Designing a minibinder against an Erwiniaceae putative pyridoxamine 5'-phosphate oxidase domain

Picture an isoleucine, a greasy, branched side chain, sitting just after a run of polar residues in a loop near a protein's N terminus. That protein is our target, a putative pyridoxamine 5'-phosphate oxidase domain-containing protein from Erwiniaceae.

Here is the target sequence: MRKERYMTDNNILPARLMELLDGSLPDSHLYQAIRLSSVGENGWPYAAQLSLGEIIAQSPRQLLFAIWPDSTTTYNLKRDGKITLALVLDGAVLEIQALATLRAEALTALRLAVFQADVKRVRFHRAPYATVVNGLTFCLQDEAAARARWREQIDALKALA

And here is our starting binder, 63 residues long: MKLNDFLEEQGYSPALQDYIREYVGRNLPDKLDEDGDLDVDDTPDLADAIDAAWKEYQAEKRR

Here is the predicted structure of the unmutated complex.
């Protein structure tokens, strides 16, 4: 039986992602949104975004992220926990499929709903003759304020972890 | 694919790879071959073991 060269059934987060999501908020990806897709009402895929200030990797199999409790994404996840996360890393799109479960209704005084995502599949989407250069990026209106808020959120997530 | 190649592919540091191999030796000894390696696709508990080893390694580093 021939094994797939381009796929693995083993589903752990690669080292580069573990480093990006360790709470250090590294400048290399600080301004790239992580695409978060959920199963929407009526089954339509629903697209949202996370910043690095809203998610940590607790371990190679577990992520912890915080979102607004009244968001469409929160309602979707309470109904069906299947999510996909996607970002550009190492010249490719890294796709993570996970099952999200509600971990806390409020992240301390920050009033953010917290979900744990249990990793189910990890896949790099590479073209053999193309390199993905950029993902979805953004700039901040107030860098100092955003970084301070992100630090507060990350510290709270790490305390809960 | 063998454990040693898999860990290298994930980009884990040599120190972490050594720690994971030792952890696997303690917790999945019946899965290791004579060279201290294993087939990733034939080891359904491997991902959970790597996750546990990682957590243990990070706790040791904090000391």
């Amino acid at each position: 039986m021939r094994k797939e060269r381009y796929m693995t059934d083993n589903n752990i987060l690669p080292a580069r992602l573990m480093e990006l999501l360790d709470g250090s908020l590294p400048d290399s990806h600080l301004y790239q949104a992580i695409r978060l897709s959920s199963v929407g009402e009526n089954g339509w895929p629903y697209a949202a975004q996370l910043s690095l200030g809203e998610i940590i990797a607790q371990s190679p199999r577990q992520l912890l992220f915080a979102i607004w409790p009244d968001s469409t994404t929160t309602y979707n996840l309470k109904r069906d926990g299947k999510i996909t996360l996607a970002l550009v890393l190492d010249g490719a799109v890294l796709e993570i499929q996970a099952l999200a479960t509600l971990r806390a209704e409020a992240l301390t005084a920050l009033r953010l709903a917290v979900f744990q995502a249990d990793v189910k599949r990890v896949r790099f989407h590479r073209a053999p003759y193309a390199t993905v250069v950029n993902g979805l990026t953004f700039c901040l209106q107030d860098e100092a304020a955003a970084r301070a808020r992100w630090r507060e959120q990350i510290d709270a997530l790490k305390a809960l972890a | 694919m063998k454990l040693n190649d898999f860990l290298e592919e994930q980009g884990y540091s040599p120190a972490l790879q050594d720690y994971i191999r030792e952890y696997v030796g303690r917790n999945l000894p019946d899965k290791l071959d004579e060279d201290g390696d294993l087939d990733v696709d034939d080891t359904p508990d491997l991902a959970d073991a790597i996750d546990a080893a990682w957590k243990e390694y990070q706790a040791e580093k904090r000391r």

Every structure and outcome here comes from a predictive model, not a measurement, and real binding may differ.

The isoleucine is target I12. Its loop also carries N10, L13 and P14, and leads into a helix with A15 and M18. Nearby, target S59, P60, R61 and Q62 form a turn between strands. The starting binder covers I12 with F6, Q10, Y12 and I50, and meets the turn with its third helix. At each step we edit the best design so far, which we call the template, and compare the result with it.

We begin with Q10K/G11H/D41K/A47N, which is predicted to loosen binding. Binder K10 keeps its backbone hydrogen bond to target A15 and adds bonds to target N10 and I12, while H11 only grazes A15, as the glycine did. K41 removes a like-charge encounter with target D9. But N47 trades packing against target N10 and R61 for contacts with N11 and I12, and binder V40 also leaves N10. Loosening around N10 may outweigh the new bonds, though we cannot blame any single edit.

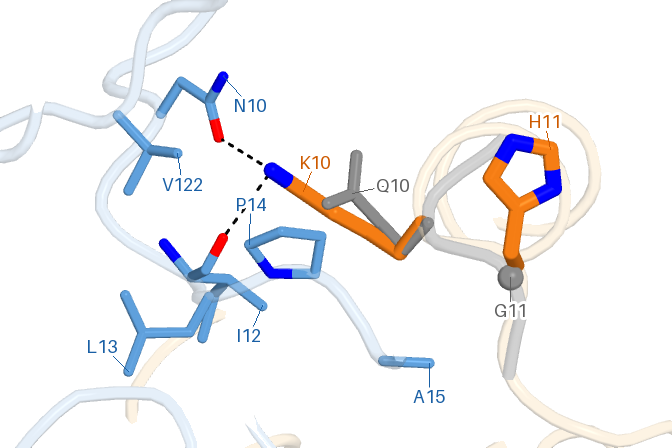
Q10K and G11H beside target N10, I12, P14 and A15, with old side chains in gray, new ones in orange and the target in blue. In every panel, a dashed line is a polar contact in that particular model; some don't hold up in repeat predictions, and the text doesn't count them.

In the L28M variant, predicted recognition of the target is improved over the template. Neither leucine nor methionine at this loop position touches the target consistently, so the contacts do not explain the gain. M28 joins the template.

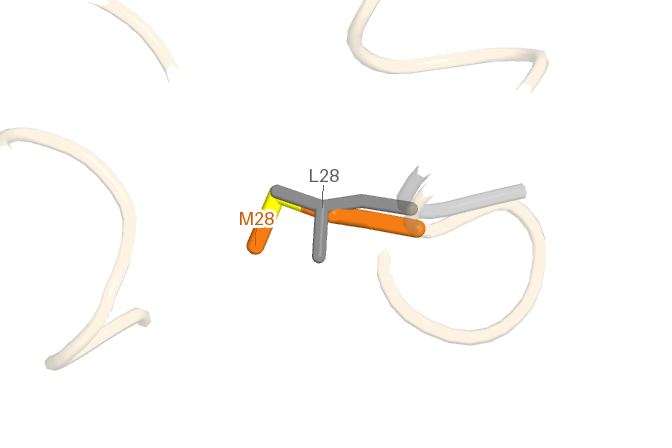
L28M, with no target residue near enough to draw.

Per the model, K55Y probably impairs recognition severely. In the third helix, binder K55 lies against target S59 and hydrogen bonds to Q62. Tyrosine keeps the first contact and loses the second. Farther off, binder Q10 and Y12 slip from target I12, suggesting that the ring disturbs how the whole binder sits.

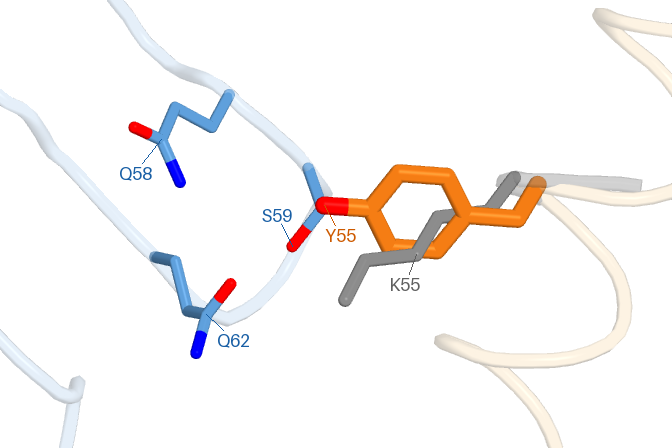
K55Y with target Q58, S59 and Q62.

With K55T in place, the binder is predicted to underperform the template. Threonine hardly reaches target S59 and makes no bond to Q62. Both replacements lose that bond, so lysine's long, flexible arm and terminal amine seem to suit this spot.

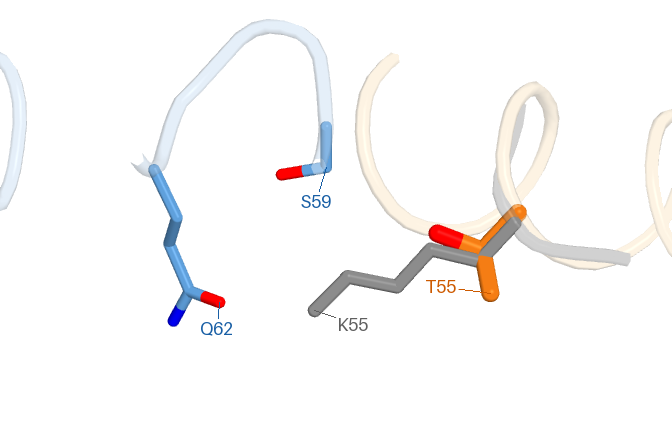
K55T with target S59 and Q62.

For T43H, the model gives a loss in affinity. This binder loop residue hydrogen bonds through its backbone to target N10, and histidine does the same. The contacts leave the loss unexplained.

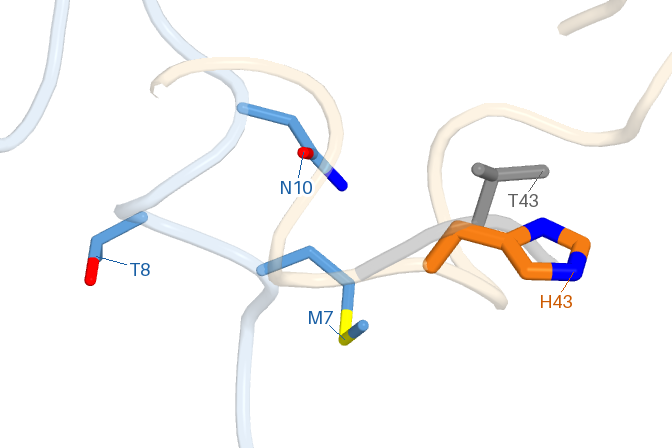
T43H with target M7, T8 and N10.

Judged against the template, D48E confers diminished predicted binding. Either acid only brushes target R61 in this comparison, but the neighboring binder residues L46 and A47 lose their backbone hydrogen bonds to target N10. The charge is unchanged, so perhaps the extra methylene shifts the start of the third helix.

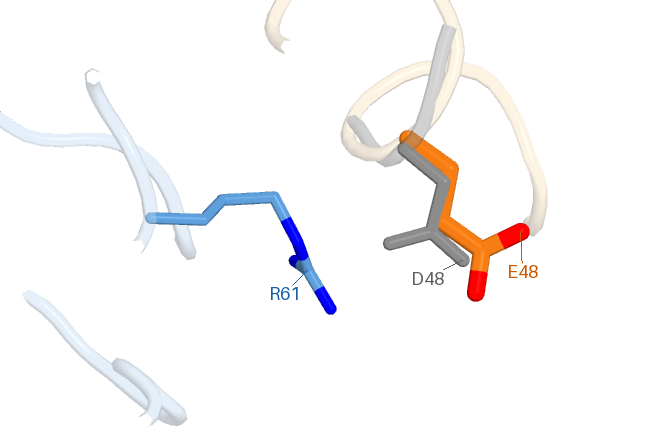
D48E with target R61.

Engineered into the template, D45G is expected to tighten binding. Aspartate and glycine alike make only glancing contact with target N10, so no new interaction accounts for it. Glycine may let the binder loop bend more comfortably into the third helix. We carry G45 forward.

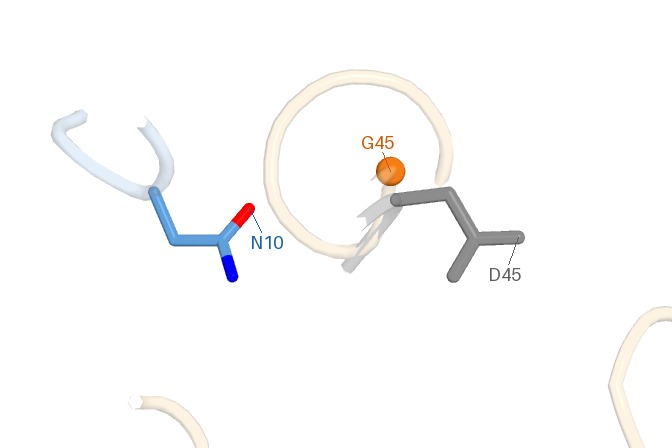
D45G with target N10.

In the G25A variant, predicted recognition is about equal to that of the template. Alanine generally favors a helix, but this second-helix position has no lasting target contact with either residue. The template stays as it is.

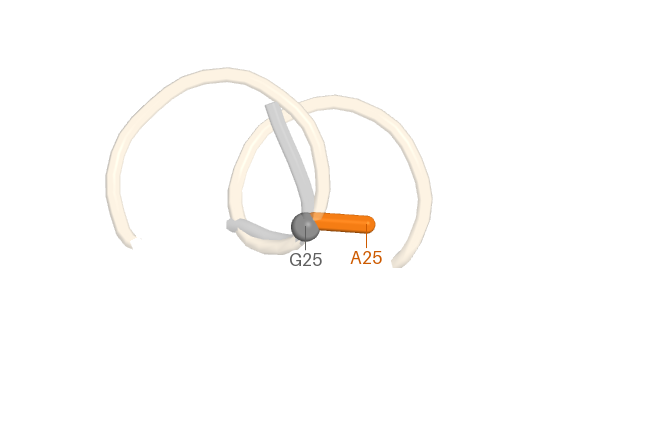
G25A, with no target residue within drawing range.

Per the model, Q10L/L16V/G25A/Q58E probably enhances recognition. Binder L10 keeps glutamine's backbone bond to target A15 and its contact with I12, and now rests against P14 too. Binder Y12 also gains contact with target P14 and M18. Binder positions 16, 25 and 58 stay clear of the target. A leucine on this nonpolar patch is the natural explanation, but it is not tested alone, and all four edits enter the template.

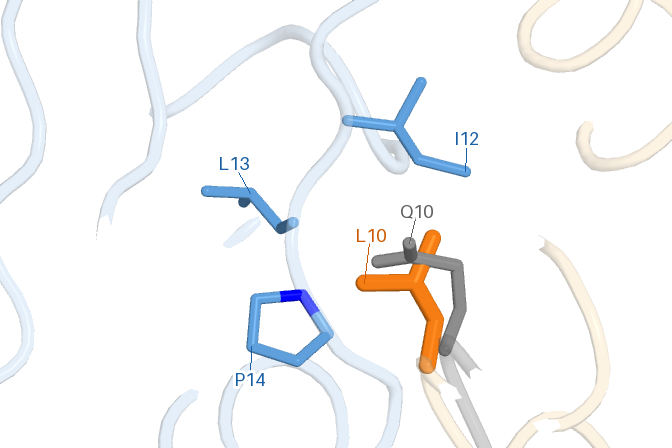
Q10L with target I12, L13 and P14.

With L46F in place, the binder is predicted to fall far short of the template. At the start of the third helix, binder L46 makes a backbone hydrogen bond to target N10. Phenylalanine loses it, binder V40 lets go of N10, and Y12 comes off target I12. The larger ring plausibly distorts the backbone that cradles the asparagine.

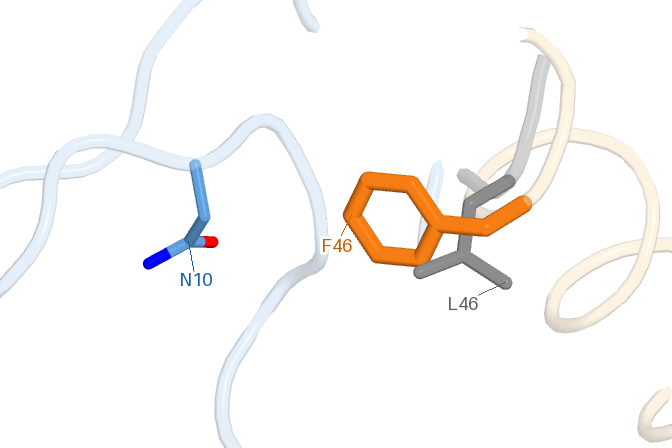
L46F with target N10.

For L10F, the model gives a large loss in affinity. Phenylalanine retains the leucine's contacts with target I12, P14 and A15 and even reaches M7, yet binder Y12 loses target M18. The contacts hardly explain so large a drop, though the ring may crowd its neighbor. Touching more of the target is no guarantee of a better design.

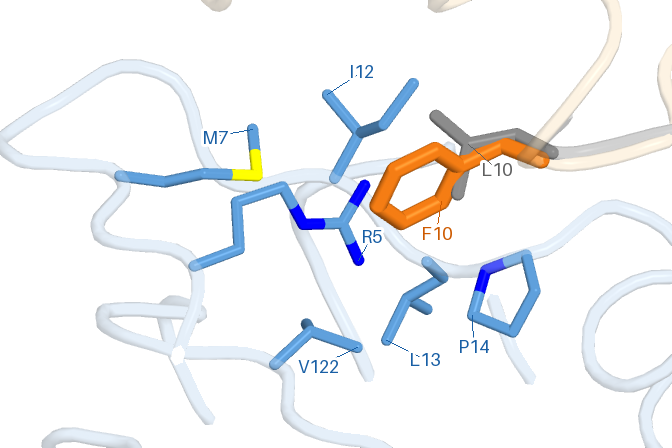
L10F with target M7, I12, P14 and their neighbors.

Judged against the template, Y12F confers weaker predicted binding. Binder Y12, in the loop after the first helix, lies across target I12, P14, A15 and M18 and hydrogen bonds to the backbone of L13. Without the hydroxyl, that bond goes and the ring keeps only I12 and A15, while binder L10 also loses P14. The hydroxyl seems to pin the ring in place.

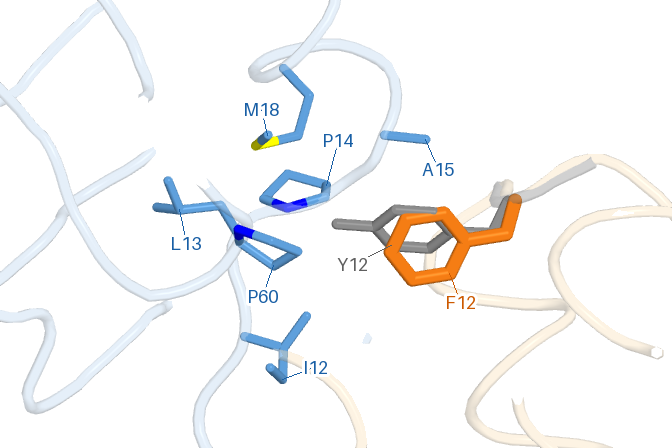
Y12F with target I12, L13, P14, A15 and M18.

Engineered into the template, F6W/L10F/I50K/D51A is expected to loosen binding drastically, and the model cannot place the binder with confidence. In the template, binder F6, L10 and I50 surround target I12, while D51 hydrogen bonds to S59 and the backbone of R61. These edits bring bulk and charge to the nonpolar cluster and remove the carboxylate. L10F is already costly alone, and we cannot separate the others.

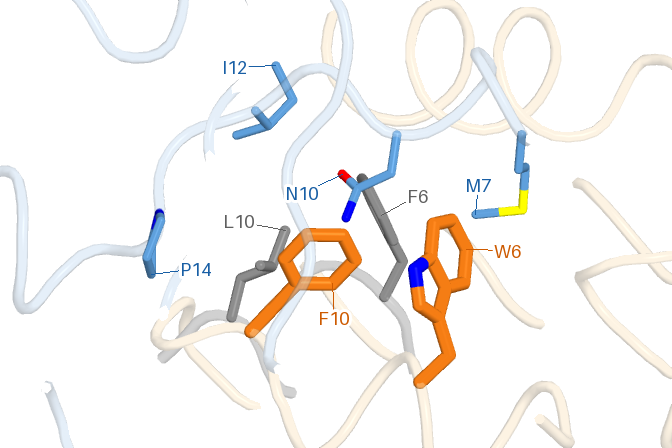
L10F and F6W with target M7, N10, I12 and P14.

In the Y12V variant, predicted recognition is far poorer than in the template, with no reliable bound arrangement. Valine is nonpolar, but it is probably too short to span target I12 to M18, and its side chain cannot hydrogen bond to L13.

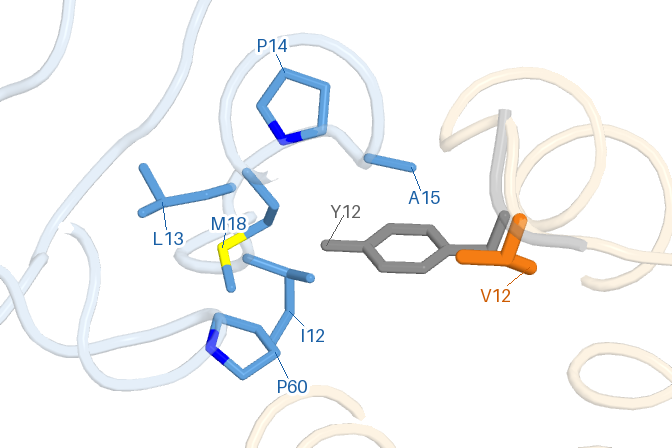
Y12V with target I12, L13, P14, A15 and M18.

Per the model, T43L probably impairs recognition. Leucine loses the backbone bond to target N10, and binder V40 no longer nestles against that asparagine. Histidine keeps the bond and also fares worse, so a small, polar threonine may simply fit this loop better than either larger residue.

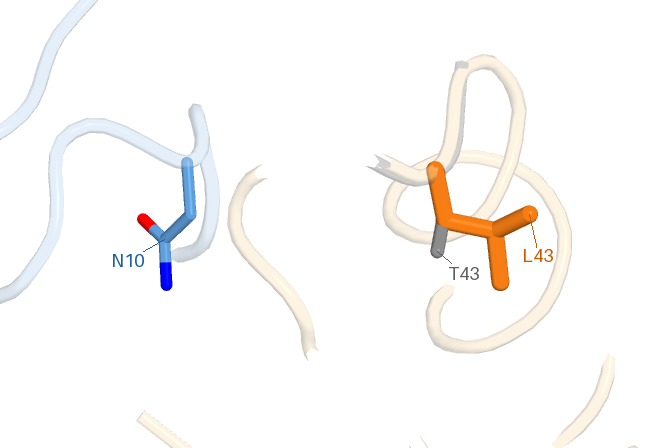
T43L with target N10.

With F6S in place, the binder is predicted to underperform the template badly. In the first helix, binder F6 presses against target I12. Serine gives that up for a hydrogen bond to target N10, while binder Y12 loses I12 and M18, and V40 loses its bond to N10. One polar contact apparently cannot replace the ring that walls in the isoleucine.

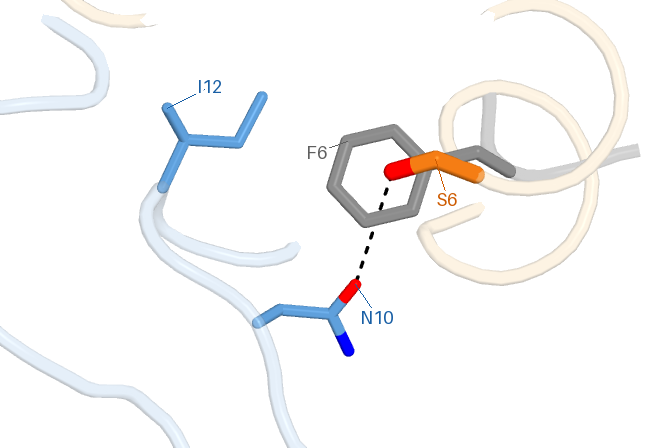
F6S with target N10 and I12.

For L10T/V40A/A47E/D51A, the model gives a steep loss in affinity. Binder T10 keeps only the backbone bond to target A15, and A51 still touches R61 but loses aspartate's hydrogen bonds. E47 lies against target N11, I12 and R61 without forming a salt bridge. The backbone bonds from binder positions 40, 43, 46 and 47 to target N10 all vanish. With damage so widespread, no one edit can be singled out.

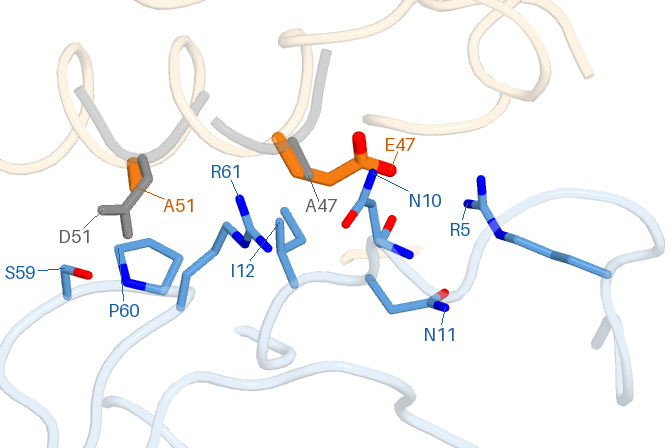
A47E and D51A with target N10, N11, I12, S59 and R61.

Judged against the template, Y12N confers greatly diminished predicted binding, and the binder's placement becomes uncertain. Asparagine can hydrogen bond, but lacks the reach and broad face that tyrosine lays over target I12 to M18. Taken with phenylalanine and valine, this suggests that the ring matters most and the hydroxyl adds to it.

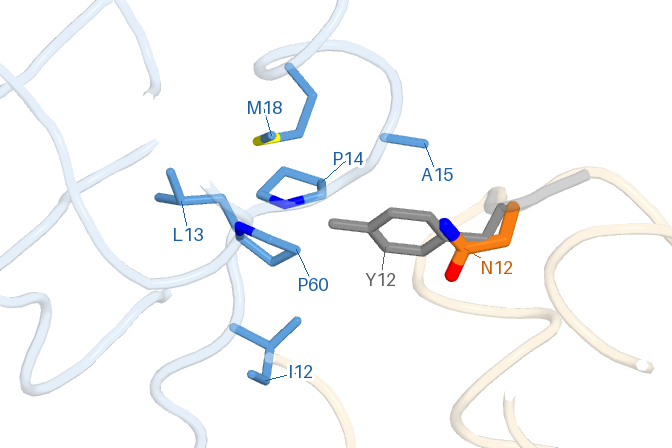
Y12N with target I12, L13, P14, A15 and M18.

Engineered into the template, E22A/V40L/K55E/E58R is expected to loosen binding sharply, again without a trustworthy complex. Binder positions 22 and 58 have no stable target contact in the template. V40L enlarges a residue beside target N10, and K55E replaces the amine that bonds to target Q62 with an acid. Either could contribute, but this step does not tell them apart.

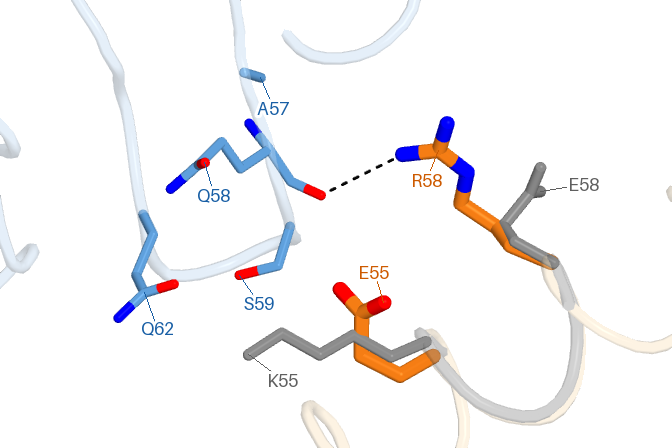
K55E and E58R with target A57, Q58, S59 and Q62.

Our best design, then, carries Q10L/L16V/G25A/L28M/D45G/Q58E. It is predicted to bind far better than the start, with a confidently modelled interface.

Here is its sequence: MKLNDFLEELGYSPAVQDYIREYVARNMPDKLDEDGDLDVDDTPGLADAIDAAWKEYEAEKRR

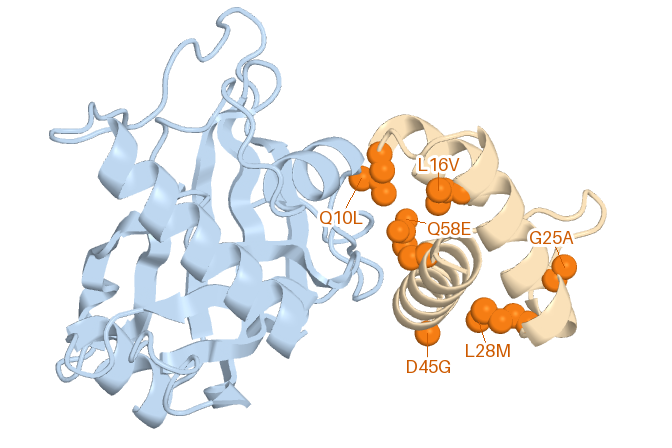
The final complex, with the target in pale blue, the binder in pale orange and the side chains changed from the start as orange spheres.

So what does this target want? The predictions favor a snug nonpolar cluster around target I12, built from binder F6, L10 and I50, with a backbone bond from position 10 to target A15. Alongside, they favor tyrosine at binder position 12, its ring covering target P14 and M18 and its hydroxyl reaching the L13 backbone. Around target N10, they favor backbone hydrogen bonds from binder V40, T43, L46 and A47, with glycine at 45.

At the target's turn, the favored design pairs binder D48 with R61, bonds D51 to S59 and the R61 backbone, and extends K55 to Q62. Binder W54 lies across target M18 and Q58 to P60, although it is never varied, and I50 and D51 are never changed alone. The predictions argue against shrinking binder positions 6 or 12, placing phenylalanine at 10 or 46, enlarging 43 or 48, and giving up the lysine at 55.